# Designing a minibinder against a DUF1801 protein

The target is a DUF1801 domain-containing protein from Flavobacteriales, possibly one domain of a longer chain.

Target sequence: MNQEVTEFLDGLNHPLRTEIEHLRTLILNAEDRLTENVKWNGPNYSIDDADRITMKIHPPKQIQLIFHRGAKKLEQPKAPMISSRSKLLVWKGNDRAIASFKNLDDIGKGKTELMEIVKSWIQATS

The starting design is a 70-residue minibinder with three helices: MSSKEVRKKVNELFDKYDKLVNTNGTKAEFEAVLKELEKLIKESGSPTKEQEEQFERKKEFFEIFFGDED

This is the structural model for those sequences.
């Protein structure tokens, strides 16, 4: 858990703070190489300064994990970056996907699948 | 402005955008940078293809993170 991200979140009165903390733990436990900082007004996860997962926490009605390869142009893959068929993911092209969570129940039901997705995403985009 | 000056200014605005990403910029601050970029790119016609593509991707990310606010 990165202290600067924790301090950033402590400065918010976010109604879904418990959900954010569970997702932070799940993401960091899924892949040890990830580092955590703040980008886009939320927790951000990168490998060697390459952004890969950003947590969208505004507006505060749900938490979304944005799986991406950063904002710079990259060669677009001909198929999704990972072969997951999980219903957790809504694909936006082949190199960006979104997982959405409204409460702890959503996180609990998707926990194992989410951790598999995080591992696969980092392996495919590293 | 010359093509060289346009391309340099576009890169400066991209750096300003990236700084907002890292420093928790407001929606309004991002919008101001994107409006400057659009005006410069549209009015000059001189940016590289890669700069046009980067601008489109930055607009997409802005919409991801701010498109459903307000």
């Amino acid at each position: 858990m990165n202290q600067e991200v924790t301090e950033f979140l402590d400065g918010l009165n976010h109604p879904l703070r418990t959900e954010i903390e569970h997702l932070r733990t799940l993401i960091l436990n899924a892949e040890d190489r990830l580092t955590e900082n703040v980008k886009w007004n939320g927790p951000n996860y990168s490998i060697d300064d390459a952004d890969r997962i950003t947590m969208k926490i505004h507006p505060p009605k749900q938490i979304q994990l944005i799986f991406h390869r950063g904002a710079k142009k990259l060669e677009q893959p001909k198929a999704p970056m990972i072969s997951s068929r999980s219903k957790l993911l809504v694909w936006k092209g082949n190199d960006r996907a979104i997982a959405s969570f409204k409460n702890l129940d959503d996180i609990g039901k998707g926990k194992t699948e989410l951790m598999e997705i995080v591992k696969s995403w980092i392996q495919a985009t590293s | 402005m010359s093509s060289k000056e346009v391309r340099k200014k576009v890169n400066e605005l991209f750096d300003k955008y990236d700084k907002l990403v890292n420093t928790n910029g407001t929606k309004a601050e991002f919008e101001a940078v994107l409006k400057e970029l659009e005006k410069l790119i549209k009015e000059s016609g001189s940016p590289t293809k890669e700069q046009e593509e980067q601008f489109e991707r930055k607009k997409e990310f802005f919409e991801i993170f701010f498109g459903d606010e307000d």

The site spans several of the target's strands and loops. One loop carries Trp40 and Asn41, the strands present Thr54, Lys56, Ile66 and Arg96, and another loop runs through His68, Gly70, Ala71, Lys72 and Lys73.

All structures and binding effects here are computed rather than measured, and may be mistaken. Each round makes replacements in the best binder so far, called the baseline.

## N22S/Q54E/F61M

The binder's Asn22, in helix 1, grazes target Val38 and Lys39. In helix 3, Gln54 has no steady partner, while Phe61 rests against target Trp40, His68, Gly70 and Ala71. What happens with serine, glutamate and methionine in their places?

Predicted affinity rises, and this becomes the baseline. Ser22 remains peripheral, Glu54 lies against target Lys72 and Lys73, and Met61 trades Gly70 for Arg96. Binder Asp18 also gains a salt bridge to Lys72. An acid beside two lysines plausibly helps, but the three replacements cannot be credited separately.

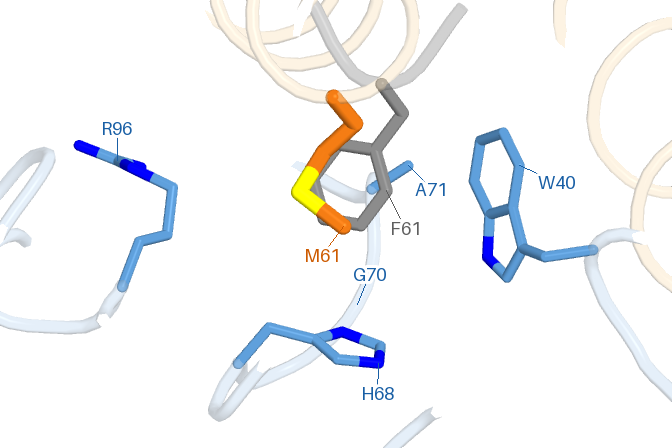
F61M is shown with target Trp40, His68, Gly70, Ala71 and Arg96, with the old side chain gray, the new one orange and target residues blue. These views use one predicted model apiece and draw its polar contacts as dashes; the discussion ignores those that don't recur across predictions.

## K58N

Lys58, in the binder's helix 3, lies against target Ala71 and hydrogen-bonds to its backbone. Can the shorter asparagine do that job?

The variant is a poorer predicted binder. Asn58 only brushes Ala71, the hydrogen bond is gone, and binder Glu54 leaves target Lys72. Asparagine probably lacks the reach.

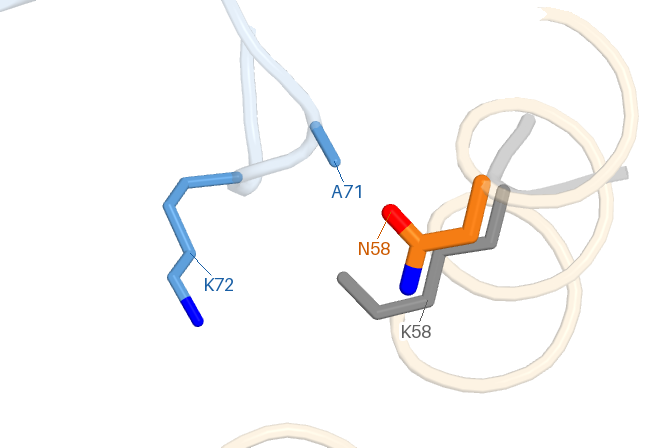
K58N is shown beside target Ala71 and Lys72.

## V21K

Val21, in the binder's helix 1, sits against target Lys39 and Trp40 and shares a backbone hydrogen bond with Trp40. How does lysine fare here?

It underperforms in silico. Lys21 keeps those contacts, but the binder loses the Asp18 salt bridge and a hydrogen bond from Asn24 to the backbone of target Trp40. Compact, uncharged valine may fit this spot more easily.

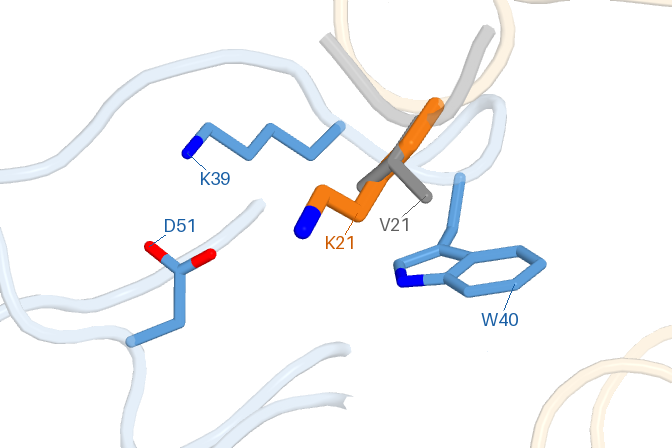
V21K is shown with target Lys39, Trp40 and Asp51.

## D18P

The binder's Asp18, in helix 1, forms a salt bridge with target Lys72. What does proline do in its place?

Predicted affinity falls sharply. Pro18 touches target Ala71, the bridge is lost, and several contacts of helix 3 rearrange. Proline has no backbone NH to donate within a helix, so distortion may add to the loss of charge.

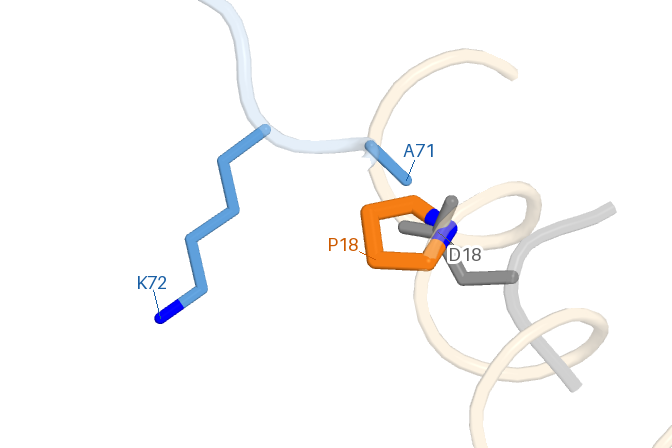
D18P is shown near target Ala71 and Lys72.

## G25Y/E60S/F65I

The binder's loop residue Gly25 hydrogen-bonds through its backbone to target Asn41. In helix 3, Glu60 pairs with target Arg96, and Phe65 covers Trp40, Thr54, Lys56 and Ile66. Where do tyrosine, serine and isoleucine take the design?

It is far less likely to bind, by the model. Tyr25 hardly meets Asn41, and Ser60 offers Arg96 a hydrogen bond in place of a salt bridge. Ile65 touches Trp40 and bonds through its backbone to Lys56, but leaves Thr54 and Ile66. Any of these losses could contribute.

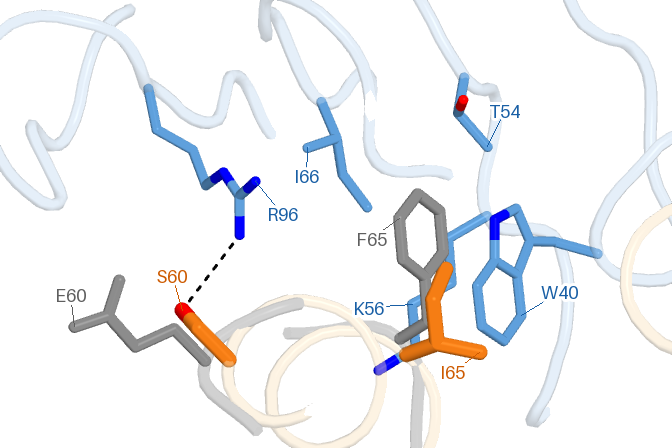
F65I and E60S are shown with target Trp40, Thr54, Lys56, Ile66 and Arg96.

## I64A

Ile64, in the binder's helix 3, leans on target Ile66 and Arg96. Does trimming it to alanine matter?

Predicted affinity is essentially unchanged, and the baseline stays. Ala64 makes only glancing contacts. The Asp18 salt bridge and Val21 backbone bond also lapse, while binder Asn24 gains target Val38 and Lys39. Bulk at position 64 seems dispensable.

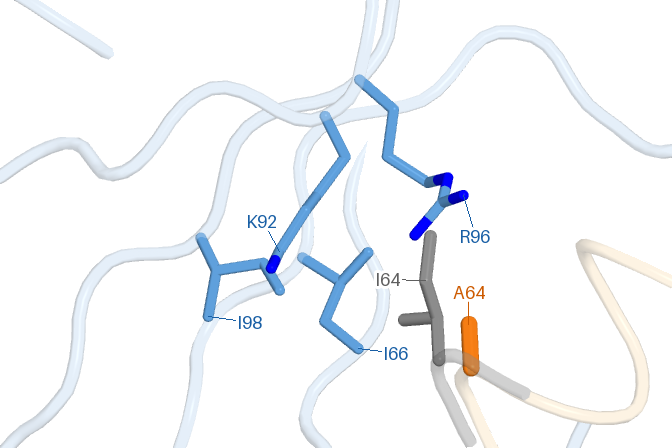
I64A is shown with target Ile66, Lys92, Arg96 and Ile98.

## Y17E/E54D/F66M

Tyr17, in the binder's helix 1, touches target Trp40 and Ala71. In helix 3, Glu54 lies along target Lys72 and Lys73, and Phe66 meets Trp40. What follows from glutamate, aspartate and methionine at these positions?

Together they are predicted to weaken binding greatly. Met66 still reaches Trp40, but Glu17 scarcely does, and the shorter Asp54 only skims Lys73. A charge beside the tryptophan ring and reduced reach toward the lysines are both plausible costs.

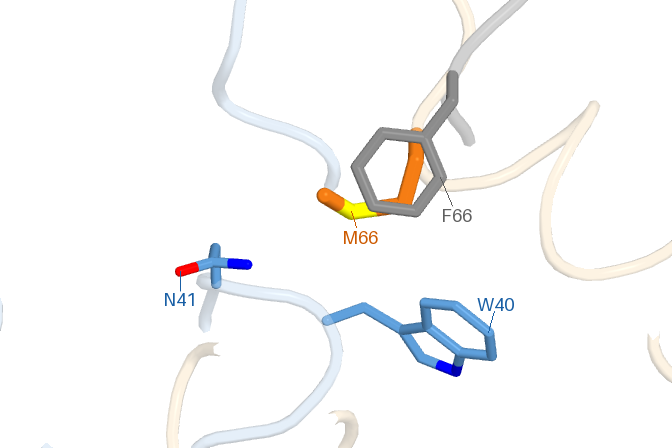
F66M is shown beside target Trp40 and Asn41.

## V21E/F30I/E54S

Binder Val21 contacts target Lys39 and Trp40, Phe30 in helix 2 also touches Trp40, and Glu54 meets Lys72 and Lys73. How do glutamate, isoleucine and serine compare?

The combination underperforms in silico. Glu21 touches and hydrogen-bonds to Trp40, but loses the backbone pairing and sits near target Asp51, a like charge. Ile30 has no steady partner, and Ser54 makes only faint contacts. Repulsion and the missing acid at 54 may both count.

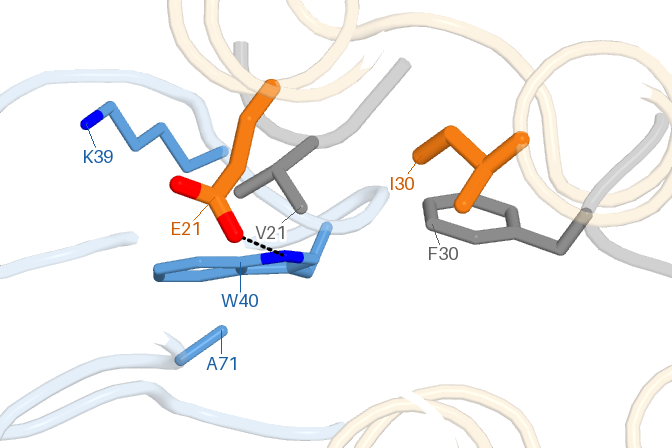
V21E and F30I are shown with target Lys39, Trp40 and Ala71.

## I64L

Binder Ile64 rests on target Ile66 and Arg96. Does its isomer leucine make a difference?

The design is about as likely to bind, by the model, and the baseline is retained. Leu64 touches target Lys92 and Ile98 as well as both original partners. Taken with alanine, this suggests a tolerant position where added contact earns little.

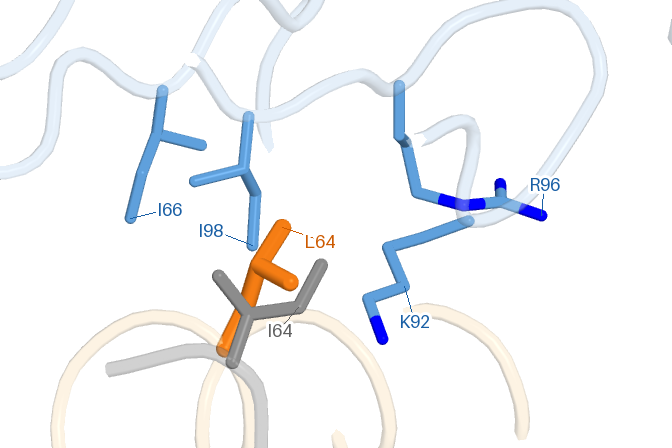
I64L is shown with target Ile66, Lys92, Arg96 and Ile98.

## R57Y

Arg57, in the binder's helix 3, touches target Ala71, hydrogen-bonds to the backbones of Gly70 and Lys72, and forms a salt bridge with Asp95. It also sits near target Arg69 and Arg96. What does tyrosine bring to this setting?

It outperforms arginine in silico and joins the baseline. Tyr57 keeps the Gly70 bond and lies against Ala71, Lys72, Lys73 and Arg96. A neutral ring probably relieves repulsion while offering a broad face to the long basic side chains, outweighing the lost salt bridge.

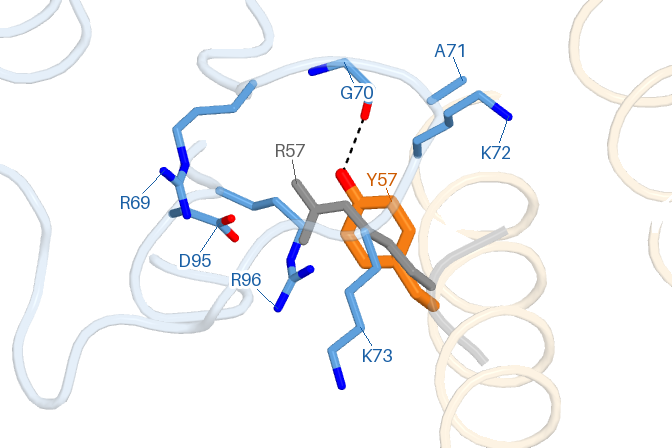
R57Y is shown with target Arg69, Gly70, Ala71, Lys72, Lys73, Asp95 and Arg96.

## Y17L/S22D/F30N

Binder Tyr17 and Phe30 both touch target Trp40, and Ser22 now rests against Lys39. What comes of leucine at 17, aspartate at 22 and asparagine at 30?

Predicted affinity holds level, so the baseline stands. Leu17 and Asn30 have no steady target contact, and the Val21 backbone bond is lost. Asp22 forms a salt bridge with Lys39, though it lies near target Asp51. Either the bridge offsets the losses, or the two rings contribute little.

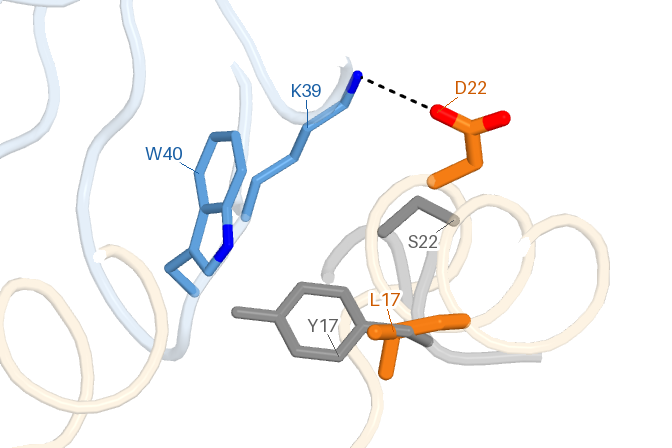
S22D and Y17L are shown with target Lys39 and Trp40.

## E53G

Glu53, in the binder's helix 3, lies against target Lys73 and forms a salt bridge with it. What if the side chain is removed?

The variant performs about equally in silico and is not adopted. Gly53 has almost no contact with Lys73, and nothing else shifts. The bridge may be worth little because water competes for such charges and binder Glu54 is already nearby.

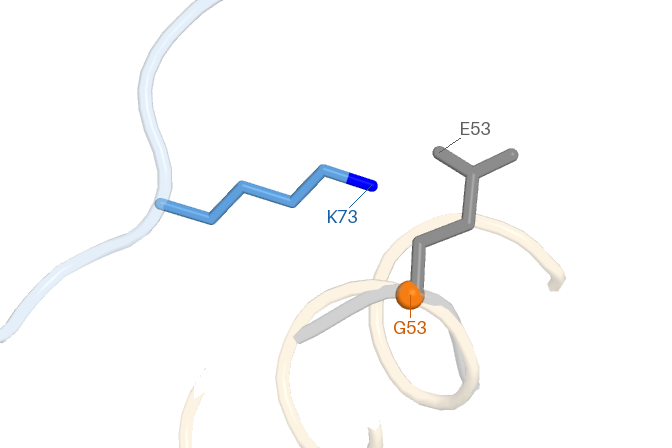
E53G is shown beside target Lys73.

## V21K/A28K/Y57V

Binder Val21 sits on target Lys39 and Trp40, while Ala28 in helix 2 has no steady partner. Tyr57 bonds to target Gly70 and touches Ala71, Lys72, Lys73 and Arg96. What do two lysines and a valine do?

They give a poorer predicted binder. Lys21 keeps its contacts but puts a like charge by Lys39, Lys28 finds no partner, and Val57 loses Gly70 and Arg96. V21K was unfavorable alone in the earlier baseline, so the missing ring may be only part of the explanation.

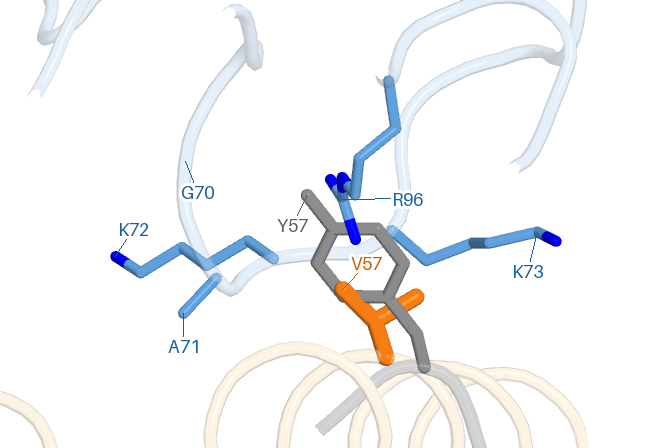
Y57V is shown with target Gly70, Ala71, Lys72, Lys73 and Arg96.

## V21W/F65Y/F66S

Binder Val21, Phe65 and Phe66 all meet target Trp40, with Val21 also touching Lys39, and Phe65 touching Thr54 and Ile66. How does the site receive tryptophan, tyrosine and serine?

Predicted affinity falls steeply. Trp21 spreads to target His68, Gly70 and Ala71 and hydrogen-bonds to Asp51, but loses the backbone pairing with Trp40. Tyr65 adds a hydrogen bond to His68, while Ser66 nearly loses touch with Trp40. Despite the new contacts, crowding at 21 or the missing ring at 66 may spoil the fit.

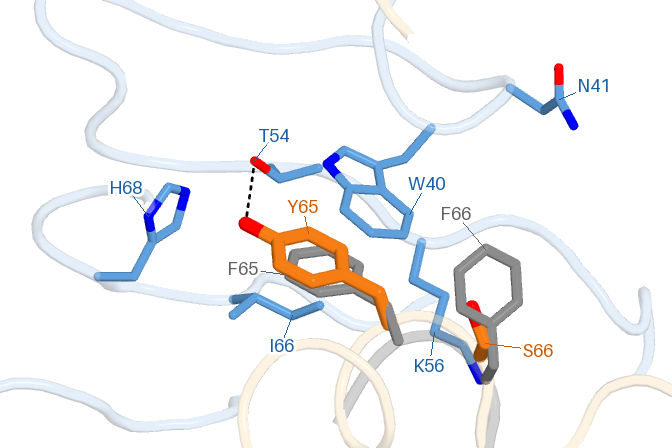
F65Y and F66S are shown with target Trp40, Asn41, Thr54, Lys56, Ile66 and His68.

## G25T

Gly25, in the binder's loop after helix 1, makes a backbone hydrogen bond to target Asn41. Does this position need glycine?

Threonine leaves predicted affinity much as it was, and the baseline remains. Thr25 makes the same bond, which depends on the main chain, so a modest side chain seems acceptable.

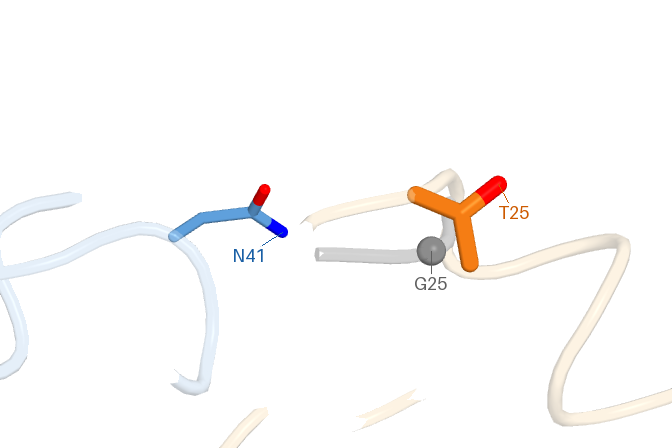
G25T is shown beside target Asn41.

## E54N/Y57L/D68E

Binder Glu54 lies along target Lys72 and Lys73 and bonds to the Lys73 backbone. Tyr57 spans target Gly70 to Lys73 and Arg96, while Asp68, in the binder's tail, pairs with target Lys56 and touches Pro59. What is the effect of asparagine, leucine and glutamate?

The design is less likely to bind, by the model. Asn54 keeps only the backbone bond, Leu57 retains only Lys72 and Lys73, and Glu68 has no steady partner despite its unchanged charge. All three lose contacts, so none can be singled out.

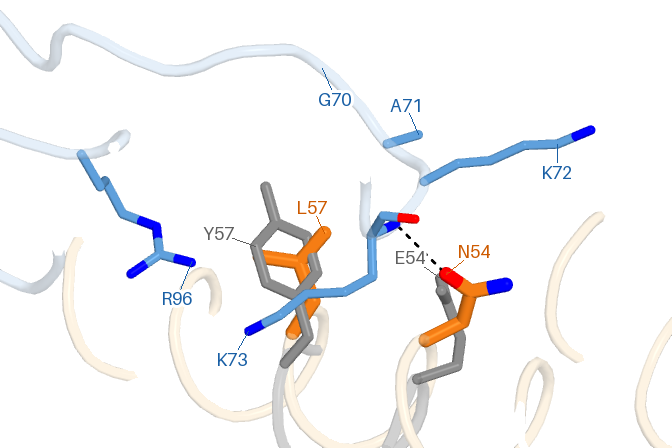
Y57L and E54N are shown with target Gly70, Ala71, Lys72, Lys73 and Arg96.

## The resulting design

The best design carries N22S/Q54E/R57Y/F61M: MSSKEVRKKVNELFDKYDKLVSTNGTKAEFEAVLKELEKLIKESGSPTKEQEEEFEYKKEMFEIFFGDED

It is a far better predicted binder than the start, and its interface is modelled with confidence.

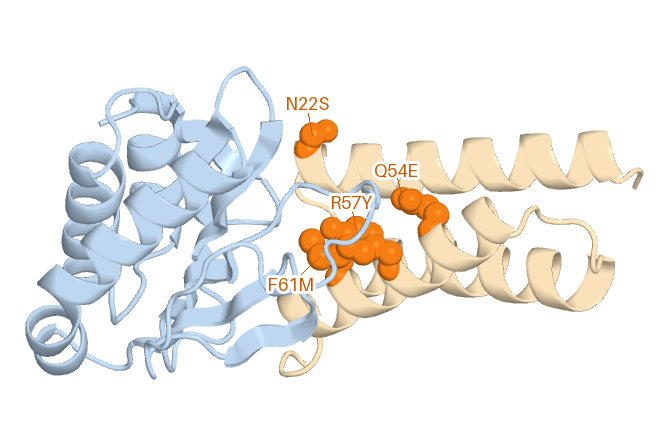
The final complex is shown with the target pale blue, the binder pale orange and side chains that differ from the start as orange spheres.

## What this target wants from a binder

The predictions favor nonpolar side chains around target Trp40. Compact valine suits binder position 21, with Met61, Phe65 and Phe66 completing the cluster, although these three are tested only in combinations. The binder's Asn24 and Gly25 add hydrogen bonds along the same target loop.

At the target's Gly70 to Lys73 loop, the predictions favor tyrosine at binder position 57 and the long reach of lysine at 58. The best design also has Asp18 and Glu54 facing that loop's lysines, Glu60 paired with target Arg96, and Asp68 paired with target Lys56, though no round isolates the value of these charges.

Binder positions 53 and 64 appear tolerant, 25 accepts threonine, and the rings at 17 and 30 can go, at least alongside S22D. The predictions argue against proline at 18, lysine at 21, asparagine at 58 and arginine at 57 among the target's own arginines. Less directly, they discourage acid or bulk at 21, shorter side chains at 54 and aliphatic ones at 57.